Engineer: The target is a bacterial type-4 uracil-DNA glycosylase: MLETPDRNQLILELKRYLNYLKDMGYDELPLATHLNLNASPPLTSTQTVVTPTSPMAKNPRQKVIKKPASVADSPKGLTGQAGLQAIQKEMGDCTLCKLSKGRKTIVFGSGNPNADLLFIGEGPGADEDEQGLPFVGRAGKKLTEIIEKGMKLSRQDDTYICNIVKCRPPGNRDPEKEEIEACKPFLQKQVQAVRPKVIVALGKPAATTLLGRNVAITKERGNWHEFEGVPLMLTFHPAYLLRAYTLENRQAVMDDMTQVLEALRK

The starting nanobody, numbered sequentially along its chain, is: QLQLVESGGGLVQAGGSMRLSCAASGTSNIIYMGWHRQAPGKQRELVAKIFGRLINYDDSVKGRFTISRDNTKNTVYLQMNSLKVEDTAVYYCAAQPIGGSKIGYWGQGTQVTVSS

Predicted starting complex, target first:
Amino acid sequence: MLETPDRNQLILELKRYLNYLKDMGYDELPLATHLNLNASPPLTSTQTVVTPTSPMAKNPRQKVIKKPASVADSPKGLTGQAGLQAIQKEMGDCTLCKLSKGRKTIVFGSGNPNADLLFIGEGPGADEDEQGLPFVGRAGKKLTEIIEKGMKLSRQDDTYICNIVKCRPPGNRDPEKEEIEACKPFLQKQVQAVRPKVIVALGKPAATTLLGRNVAITKERGNWHEFEGVPLMLTFHPAYLLRAYTLENRQAVMDDMTQVLEALRK
Amino acid sequence: QLQLVESGGGLVQAGGSMRLSCAASGTSNIIYMGWHRQAPGKQRELVAKIFGRLINYDDSVKGRFTISRDNTKNTVYLQMNSLKVEDTAVYYCAAQPIGGSKIGYWGQGTQVTVSS
């Protein structure tokens, strides 16, 4: 009897794997080959130190008005892992917006805390909320393909990944403006801690948040912008590629990532 | 539309110093400004760039050349110290505005000649 994974966790992993196979178009499931417990999917990685400290003290809004003033008390000069850990400690069991009521976990971010390349998406979906990791569902697997097969980089070693909001909206709705505004200061601190050379905004909500204006992603993707002095590339969200799986759209994303690779080498 | 005008080139003795300037005109904010050079018979190569906060130098010029930017004048500079004969080239300013996908604008170039 395995003592580490419980049965509910194994059932959840199996469901994710089966849904992945159906999304990829398989009608027949080679169950014997794909139920190898030794070959757990990378999705079970708990590498992020985002251990859900859900029972941690919630810091409801009592300091919200003074939150910008507490920027003077922010961890200054801390970067890399230490900087990210300090932000997580500041967040605690965050209740700054109503998304805290429906989330299972805070999805802070994952990857190399000193990465030169930072991807910023919109927010957690169901799989991310369950696992506490960004981009681990269907769109996340597409992002991994883009990074590892398309760019020839390691998602774990060469990138950091996070979202503009850290908590799953009910029903996977888009986050509301007030929710984004409440969470954005943590995103800004993450960028300061990671100190990336390049940022990629994945989709319209991330781009709109980072640029502080409405963005027509189909017109503005593939163009360079700037966030806090860091070059910012805009591209399609990987979920859009799943819905609009065309050669043109896939090539557009790869053209954008080629520009990112060129910027990183120079 | 963005226009780039280089200045400051000329003749200098080896070991000397020279400062190149590139003034950008137009309404767009600029994300990339850089200096490239082309020696006779060689391909154009990057010398130094400012890309957002990123500053990078070719290995052959590190420690000798410094790129800087004056946003109030929309101008980028290349301070070249300890010049060598192999630094002889036409130096081109290049820029990419915010919202652009590639380096879209080049200056006409300025000759730098380092005599021994």
């Amino acid at each position: 009897m395995l003592e580490t994974p419980d049965r509910n966790q194994l059932i959840l992993e199996l469901k994710r794997y089966l849904n992945y196979l159906k999304d990829m178009g398989y009608d027949e499931l080679p169950l014997a080959t794909h139920l190898n417990l030794n070959a757990s999917p990378p999705l079970t990685s708990t590498q992020t130190v985002v251990t859900p400290t859900s029972p941690m003290a919630k810091n409801p809004r009592q300091k919200v008005i003074k939150k910008p003033a507490s920027v003077a008390d922010s961890p200054k000069g801390l970067t890399g892992q230490a900087g990210l850990q300090a932000i997580q400690k500041e967040m605690g069991d965050c209740t700054l917006c109503k998304l805290s009521k429906g989330r299972k976990t805070i999805v802070f971010g994952s990857g190399n805390p000193n990465a030169d390349l930072l991807f910023i998406g919109e927010g957690p979906g169901a799989d991310e909320d369950e696992q506490g990791l960004p981009f681990v569902g269907r769109a996340g697997k597409k992002l991994t393909e883009i990074i590892e097969k398309g760019m020839k980089l390691s998602r774990q070693d060469d990138t950091y990944i996070c979202n503009i909001v850290k908590c799953r909206p009910p029903g996977n709705r888009d986050p509301e403006k007030e929710e984004i505004e409440a969470c954005k200061p943590f995103l800004q601190k993450q960028v300061q801690a990671v100190r990336p050379k390049v940022i990629v905004a994945l989709g319209k909500p991330a781009a709109t948040t980072l640029l502080g204006r409405n963005v027509a992603i189909t017109k503005e993707r593939g163009n360079w912008h700037e966030f806090e002095g860091v070059p910012l590339m805009l591209t399609f969200h990987p979920a859009y590629l799943l819905r609009a799986y065309t050669l043109e759209n896939r090539q557009a994303v790869m053209d954008d990532m080629t520009q990112v690779l060129e910027a990183l080498r120079k | 539309q963005l226009q780039l005008v280089e200045s400051g080139g000329g003749l200098v003795q080896a070991g000397g110093s020279m400062r190149l300037s590139c003034a950008a005109s137009g309404t767009s904010n600029i994300i990339y400004m850089g200096w490239h050079r082309q020696a006779p018979g060689k391909q154009r190569e990057l010398v130094a760039k400012i890309f957002g906060r990123l500053i990078n130098y070719d290995d052959s010029v590190k420690g000798r050349f410094t790129i800087s930017r004056d946003n109030t004048k929309n101008t980028v500079y290349l301070q070249m110290n300890s010049l060598k004969v192999e630094d002889t080239a036409v130096y081109y300013c290049a820029a990419q505005p915010i919202g652009g996908s590639k380096i879209g604008y080049w200056g006409q170039g300025t000759q730098v000649t380092v005599s021994s």

Analyst: All structures and binding effects here are inferred by computation, not measured.

Engineer: What does P97L in the binder's CDR3 do?

Analyst: Predicted binding is essentially unchanged, so the starting design remains the parent, on which further replacements are made. Neither proline nor leucine keeps a consistent contact with the target.

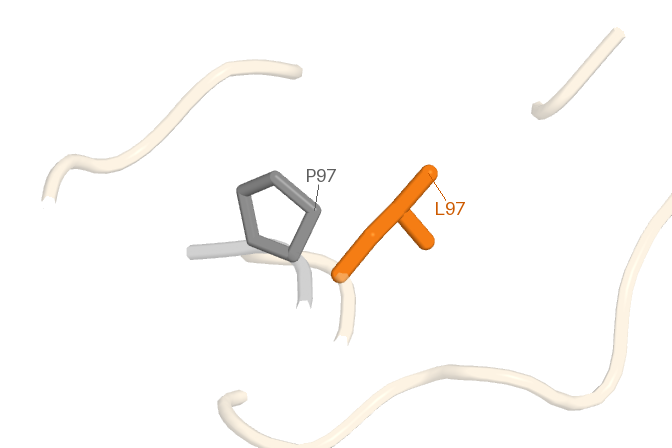
P97L is shown with no target residue near enough to draw; in close-ups, old side chains are gray, new ones orange and target residues blue. Throughout, dashed lines are the polar contacts of just the one model drawn; the text follows the consensus of the predictions, so the two can differ.

Engineer: How about I31E in CDR1?

Analyst: This candidate is expected to be a far weaker binder and is dropped. The isoleucine rests against the target's E226, so a glutamate might bring two negative charges together. That is only an inference, because the candidate cannot be placed reliably on the target.

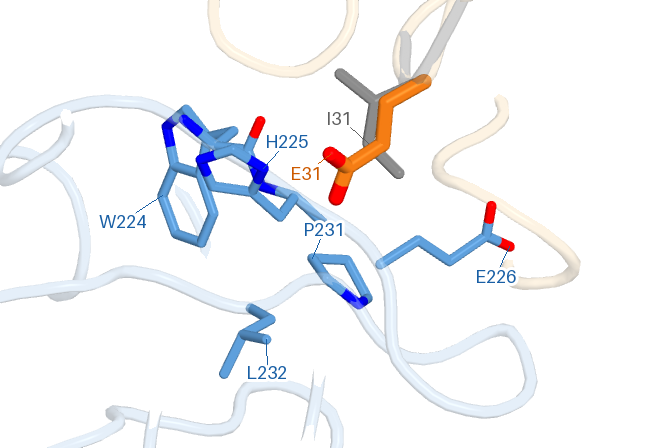
I31E is laid onto the parent's pose, near target residues W224, H225, E226 and P231.

Engineer: And F51L in CDR2?

Analyst: Predicted binding is stronger, and this becomes the parent. Phenylalanine lies against the target's W224, P231 and A263, while leucine keeps only W224 and P231. The binder shifts: its I31 reaches W224, its L54 takes over at A263, and its N56 hydrogen-bonds to the backbone of target R265. Binder R53 and G100 lose their backbone pairings with target G229 and W224. A smaller hydrophobic side chain may let its neighbors settle well enough to outweigh those losses.

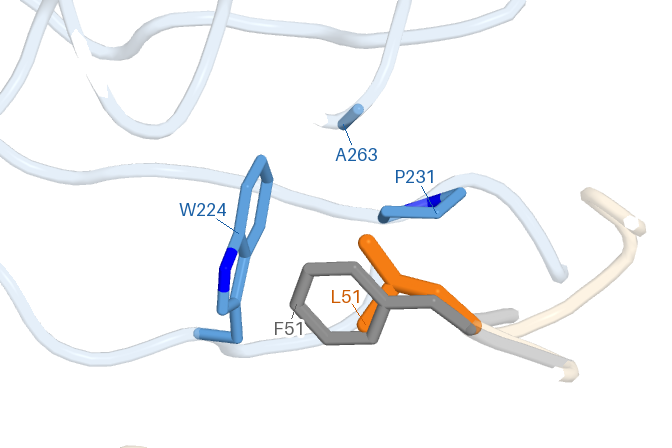
F51L appears with target residues W224, P231 and A263, the old binder laid onto the new pose.

Engineer: What happens next door with G52A?

Analyst: The candidate is expected to be a stronger binder, so the parent now carries F51L and G52A. Glycine only grazes the target's P231, whereas alanine sits against both P231 and E226. The pose adjusts, and binder R53 regains its backbone hydrogen bond with target G229. The added methyl group plausibly fills a small gap.

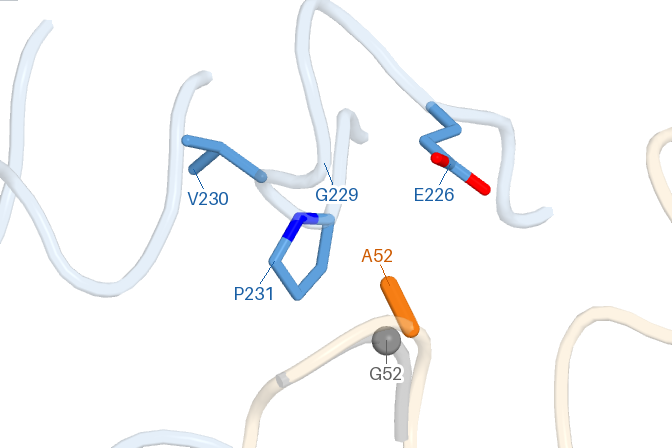
G52A is shown with target residues E226, G229, V230 and P231.

Engineer: What about I98L with G100L in CDR3?

Analyst: Together they make predicted binding weaker, and neither is kept. Leucine at 98 meets the target's H225 just as isoleucine does. At 100, glycine's backbone hydrogen bond to target N223 gives way to a glancing contact. Losing that bond may be the cost, though this candidate cannot separate the two replacements.

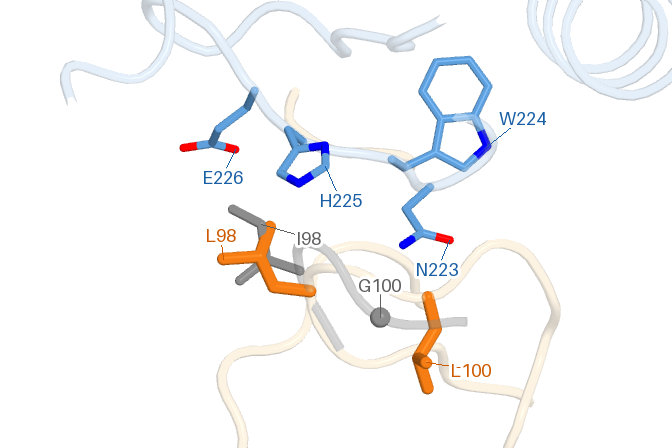
I98L and G100L are shown with target residues N223, W224, H225 and E226.

Engineer: Suppose I98L comes with N56D in CDR2 instead?

Analyst: Predicted binding stays about level, and the parent stands. Its N56 hydrogen-bonds to the backbone of target A263 and touches K266. Aspartate trades these for a salt bridge with target R265, to which the backbone of binder Y57 also bonds. Position 98 still meets target H225. The contacts gained may roughly balance those given up.

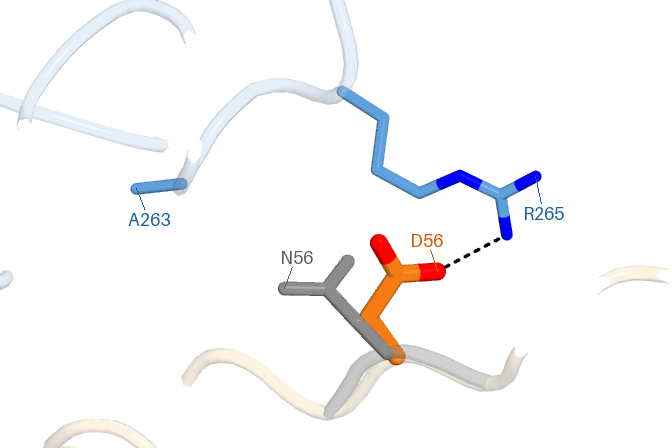
N56D appears with target residues A263 and R265, the old binder laid onto the new pose.

Engineer: How do L54F in CDR2 and S101T in CDR3 fare?

Analyst: Predicted binding is far weaker, so both are discarded. Leucine at 54 nestles among the target's K197, P231 and A263; phenylalanine keeps the first two but exchanges A263 for V230. Serine and threonine at 101 both just brush target N223. The rigid ring may fit poorly, but neither replacement is isolated, and such modest contact changes do not explain so large a drop.

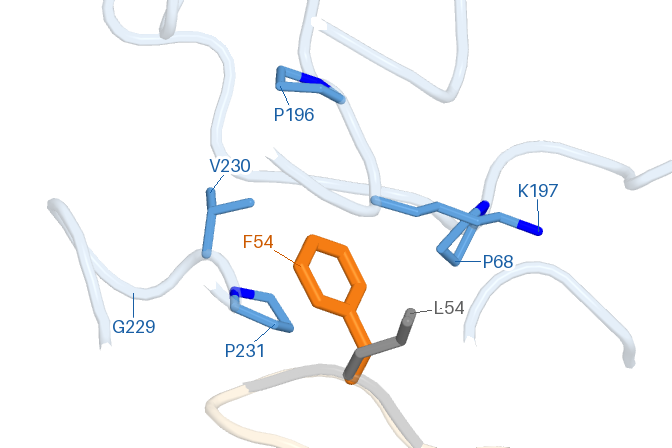
L54F appears near target residues K197, V230 and P231, the old binder laid onto the new pose.

Engineer: What does I103L in CDR3 do?

Analyst: It is expected to bind about as well as the parent, which stays. Neither side chain engages the target consistently. The pose moves and the binder's framework residue K62 gains a hydrogen bond to the backbone of target K266, with no evident benefit.

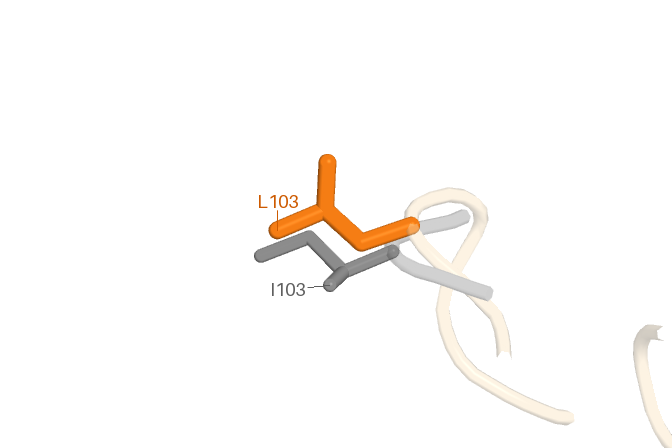
I103L is shown with no target residue close enough to draw.

Engineer: And G99L in the same loop?

Analyst: This is expected to be a much weaker binder, so glycine stays. Its backbone hydrogen-bonds to the target's N223 and to the backbone of W224. Leucine holds no lasting contact, the binder shifts, and its G100 also loses a bond to N223. A bulky side chain probably keeps the loop from lying close along this target strand.

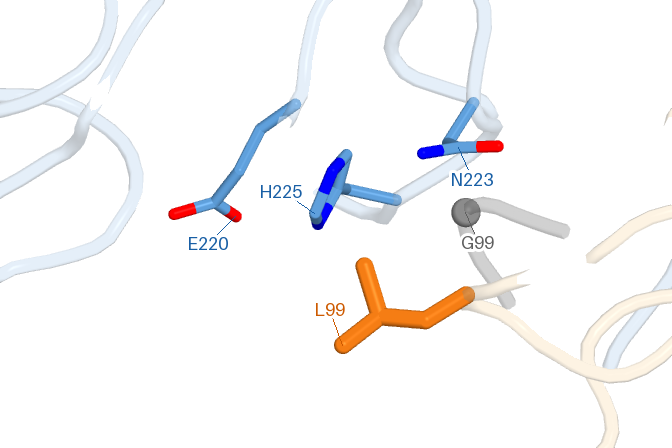
G99L appears with target residues E220, N223 and H225, the old binder laid onto the new pose.

Engineer: What about a polar residue there, G99Q?

Analyst: Predicted binding is weaker than the parent's, though the loss is smaller than with leucine, and the replacement is dropped. In a shifted pose, glutamine keeps the backbone bond to target N223 but loses the pairing with W224. Both candidates suggest that this pairing needs glycine's small size or backbone freedom.

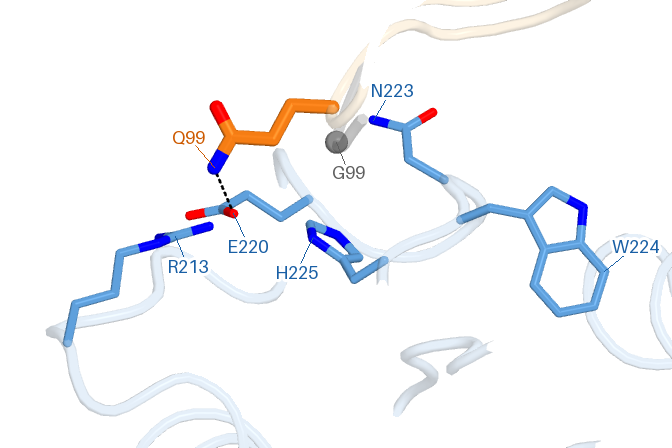
G99Q is shown near target residues E220, N223, W224 and H225.

Engineer: Back in CDR2, what comes of A52G with N56I?

Analyst: The pair is expected to give a weaker binder, so the parent keeps A52 and N56. Glycine only skims the target's E226, G229 and P231, where alanine sits firmly against E226 and P231. Isoleucine touches target A263, but lacks asparagine's hydrogen bond to it and the contact with K266. As the pose moves, binder L54 leaves target P231 and binder I98 leaves target H225. The result agrees with the earlier gain from alanine, although either replacement could contribute.

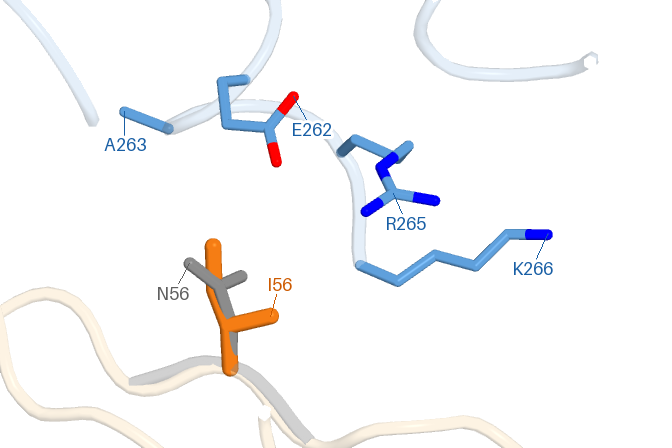
N56I appears with target residues E262, A263, R265 and K266, the old binder laid onto the new pose.

Engineer: How does P97L do alongside G104F in CDR3?

Analyst: Predicted binding is stronger, and both enter the parent. Unlike proline, leucine makes faint contact with the target's W224, while position 104 has no stable contact before or after. Elsewhere, binder N56 meets target R265 and framework D59 forms a salt bridge with it, though binder K62 brings a like charge close. Binder I98 loses target H225, and binder G100 its bond to target N223.

The direct contacts do not explain the gain, so the effect may be indirect, perhaps through loop shape. P97L alone is neutral in a different parent, which is not enough to credit G104F.

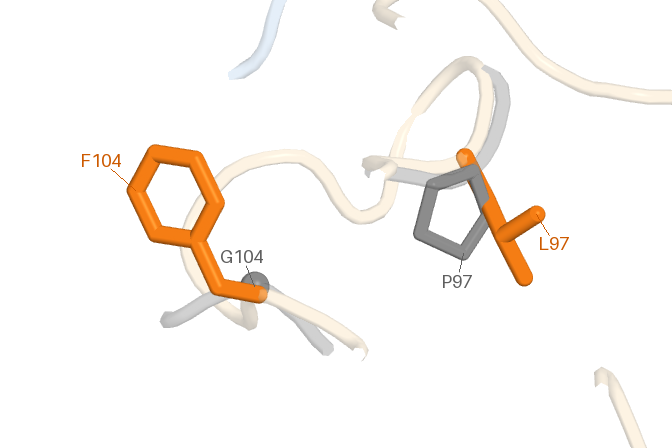
P97L and G104F are shown with no target residue near enough to draw.

Engineer: What about A52V in CDR2 with K102H in CDR3?

Analyst: That candidate is expected to be a far weaker binder, and the parent is unchanged. Valine keeps alanine's contacts with the target's E226 and P231 and adds G229. Lysine at 102 lies along target G222 and N223, hydrogen-bonding to N223 and to the backbone of R221 despite that arginine's like charge. Histidine bonds instead to target Q259 and the G222 backbone.

The pose shifts, and binder S101 loses its hydrogen bond and side-by-side contact with target W224. Binder R53 swaps its backbone pairing with target G229 for another hydrogen bond there, while binder I31 and G100 gain contacts with target H225 and N223. Valine may crowd its niche, or histidine may loosen CDR3 from the strand; their effects cannot be separated.

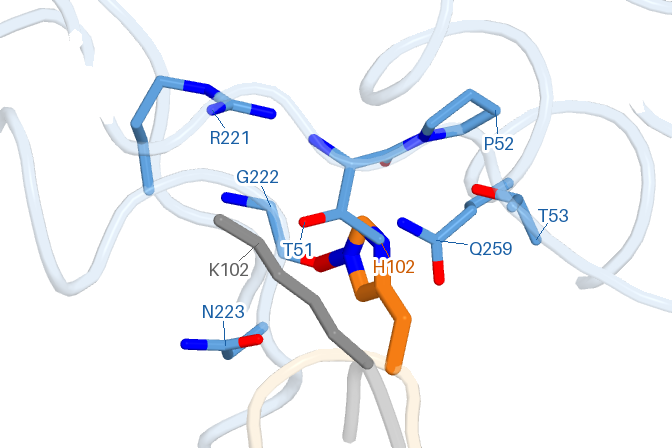
K102H appears near target residues R221, G222, N223 and Q259, the old binder laid onto the new pose.

Engineer: And L54N in CDR2?

Analyst: Predicted binding is weaker, so leucine stays. Of leucine's target partners, asparagine keeps P231, meets K197 through a hydrogen bond to its backbone, and loses A263. Binder N56, D59 and K62 also part from target R265, breaking the salt bridge. The new polar bond apparently does not make up for leucine's hydrophobic fit.

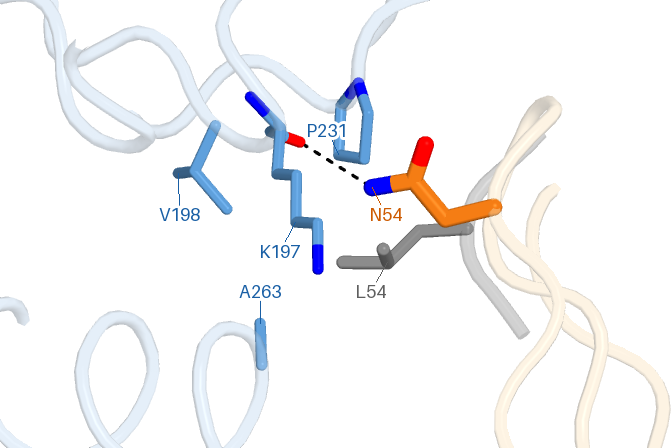
L54N is shown with target residues K197, V198, P231 and A263.

Engineer: Which design comes out best overall?

Analyst: The one carrying F51L, G52A, P97L and G104F. It is expected to be a far stronger binder than the start, and its interface is predicted with confidence.

Its sequence is: QLQLVESGGGLVQAGGSMRLSCAASGTSNIIYMGWHRQAPGKQRELVAKILARLINYDDSVKGRFTISRDNTKNTVYLQMNSLKVEDTAVYYCAAQLIGGSKIFYWGQGTQVTVSS

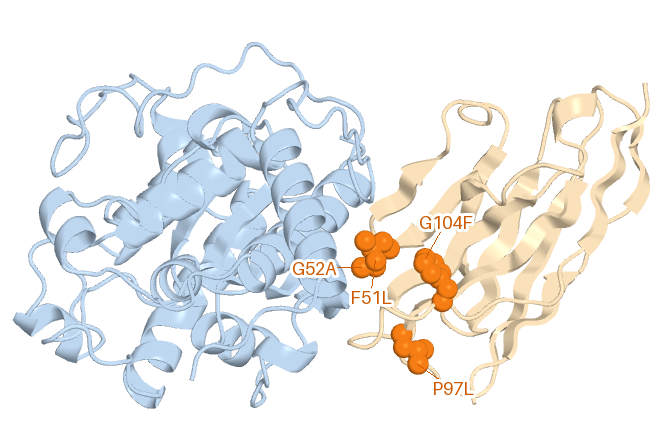
The whole final complex shows the target in pale blue and the binder in pale orange, with side chains that differ from the start as orange spheres.

Engineer: What does this target want from a binder?

Analyst: The predictions favor compact hydrophobic side chains in CDR2 around the target's P231: leucine at 51, alanine at 52 and leucine at 54. Binder I31 joins L51 against target W224, and the backbone of binder R53 pairs with target G229.

In CDR3, they favor glycine at 99, which with S101 and K102 hydrogen-bonds along the target's R221 to W224 stretch. L97 and F104 are favored as a pair, despite little direct contact. Polar N56 and acidic D59 on the binder engage target R265.

They disfavor glutamate at binder position 31, larger residues at 99 and asparagine at 54. G100L, L54F, S101T, N56I, A52V and K102H also warrant caution, though each appears only within a pair with weaker predicted binding.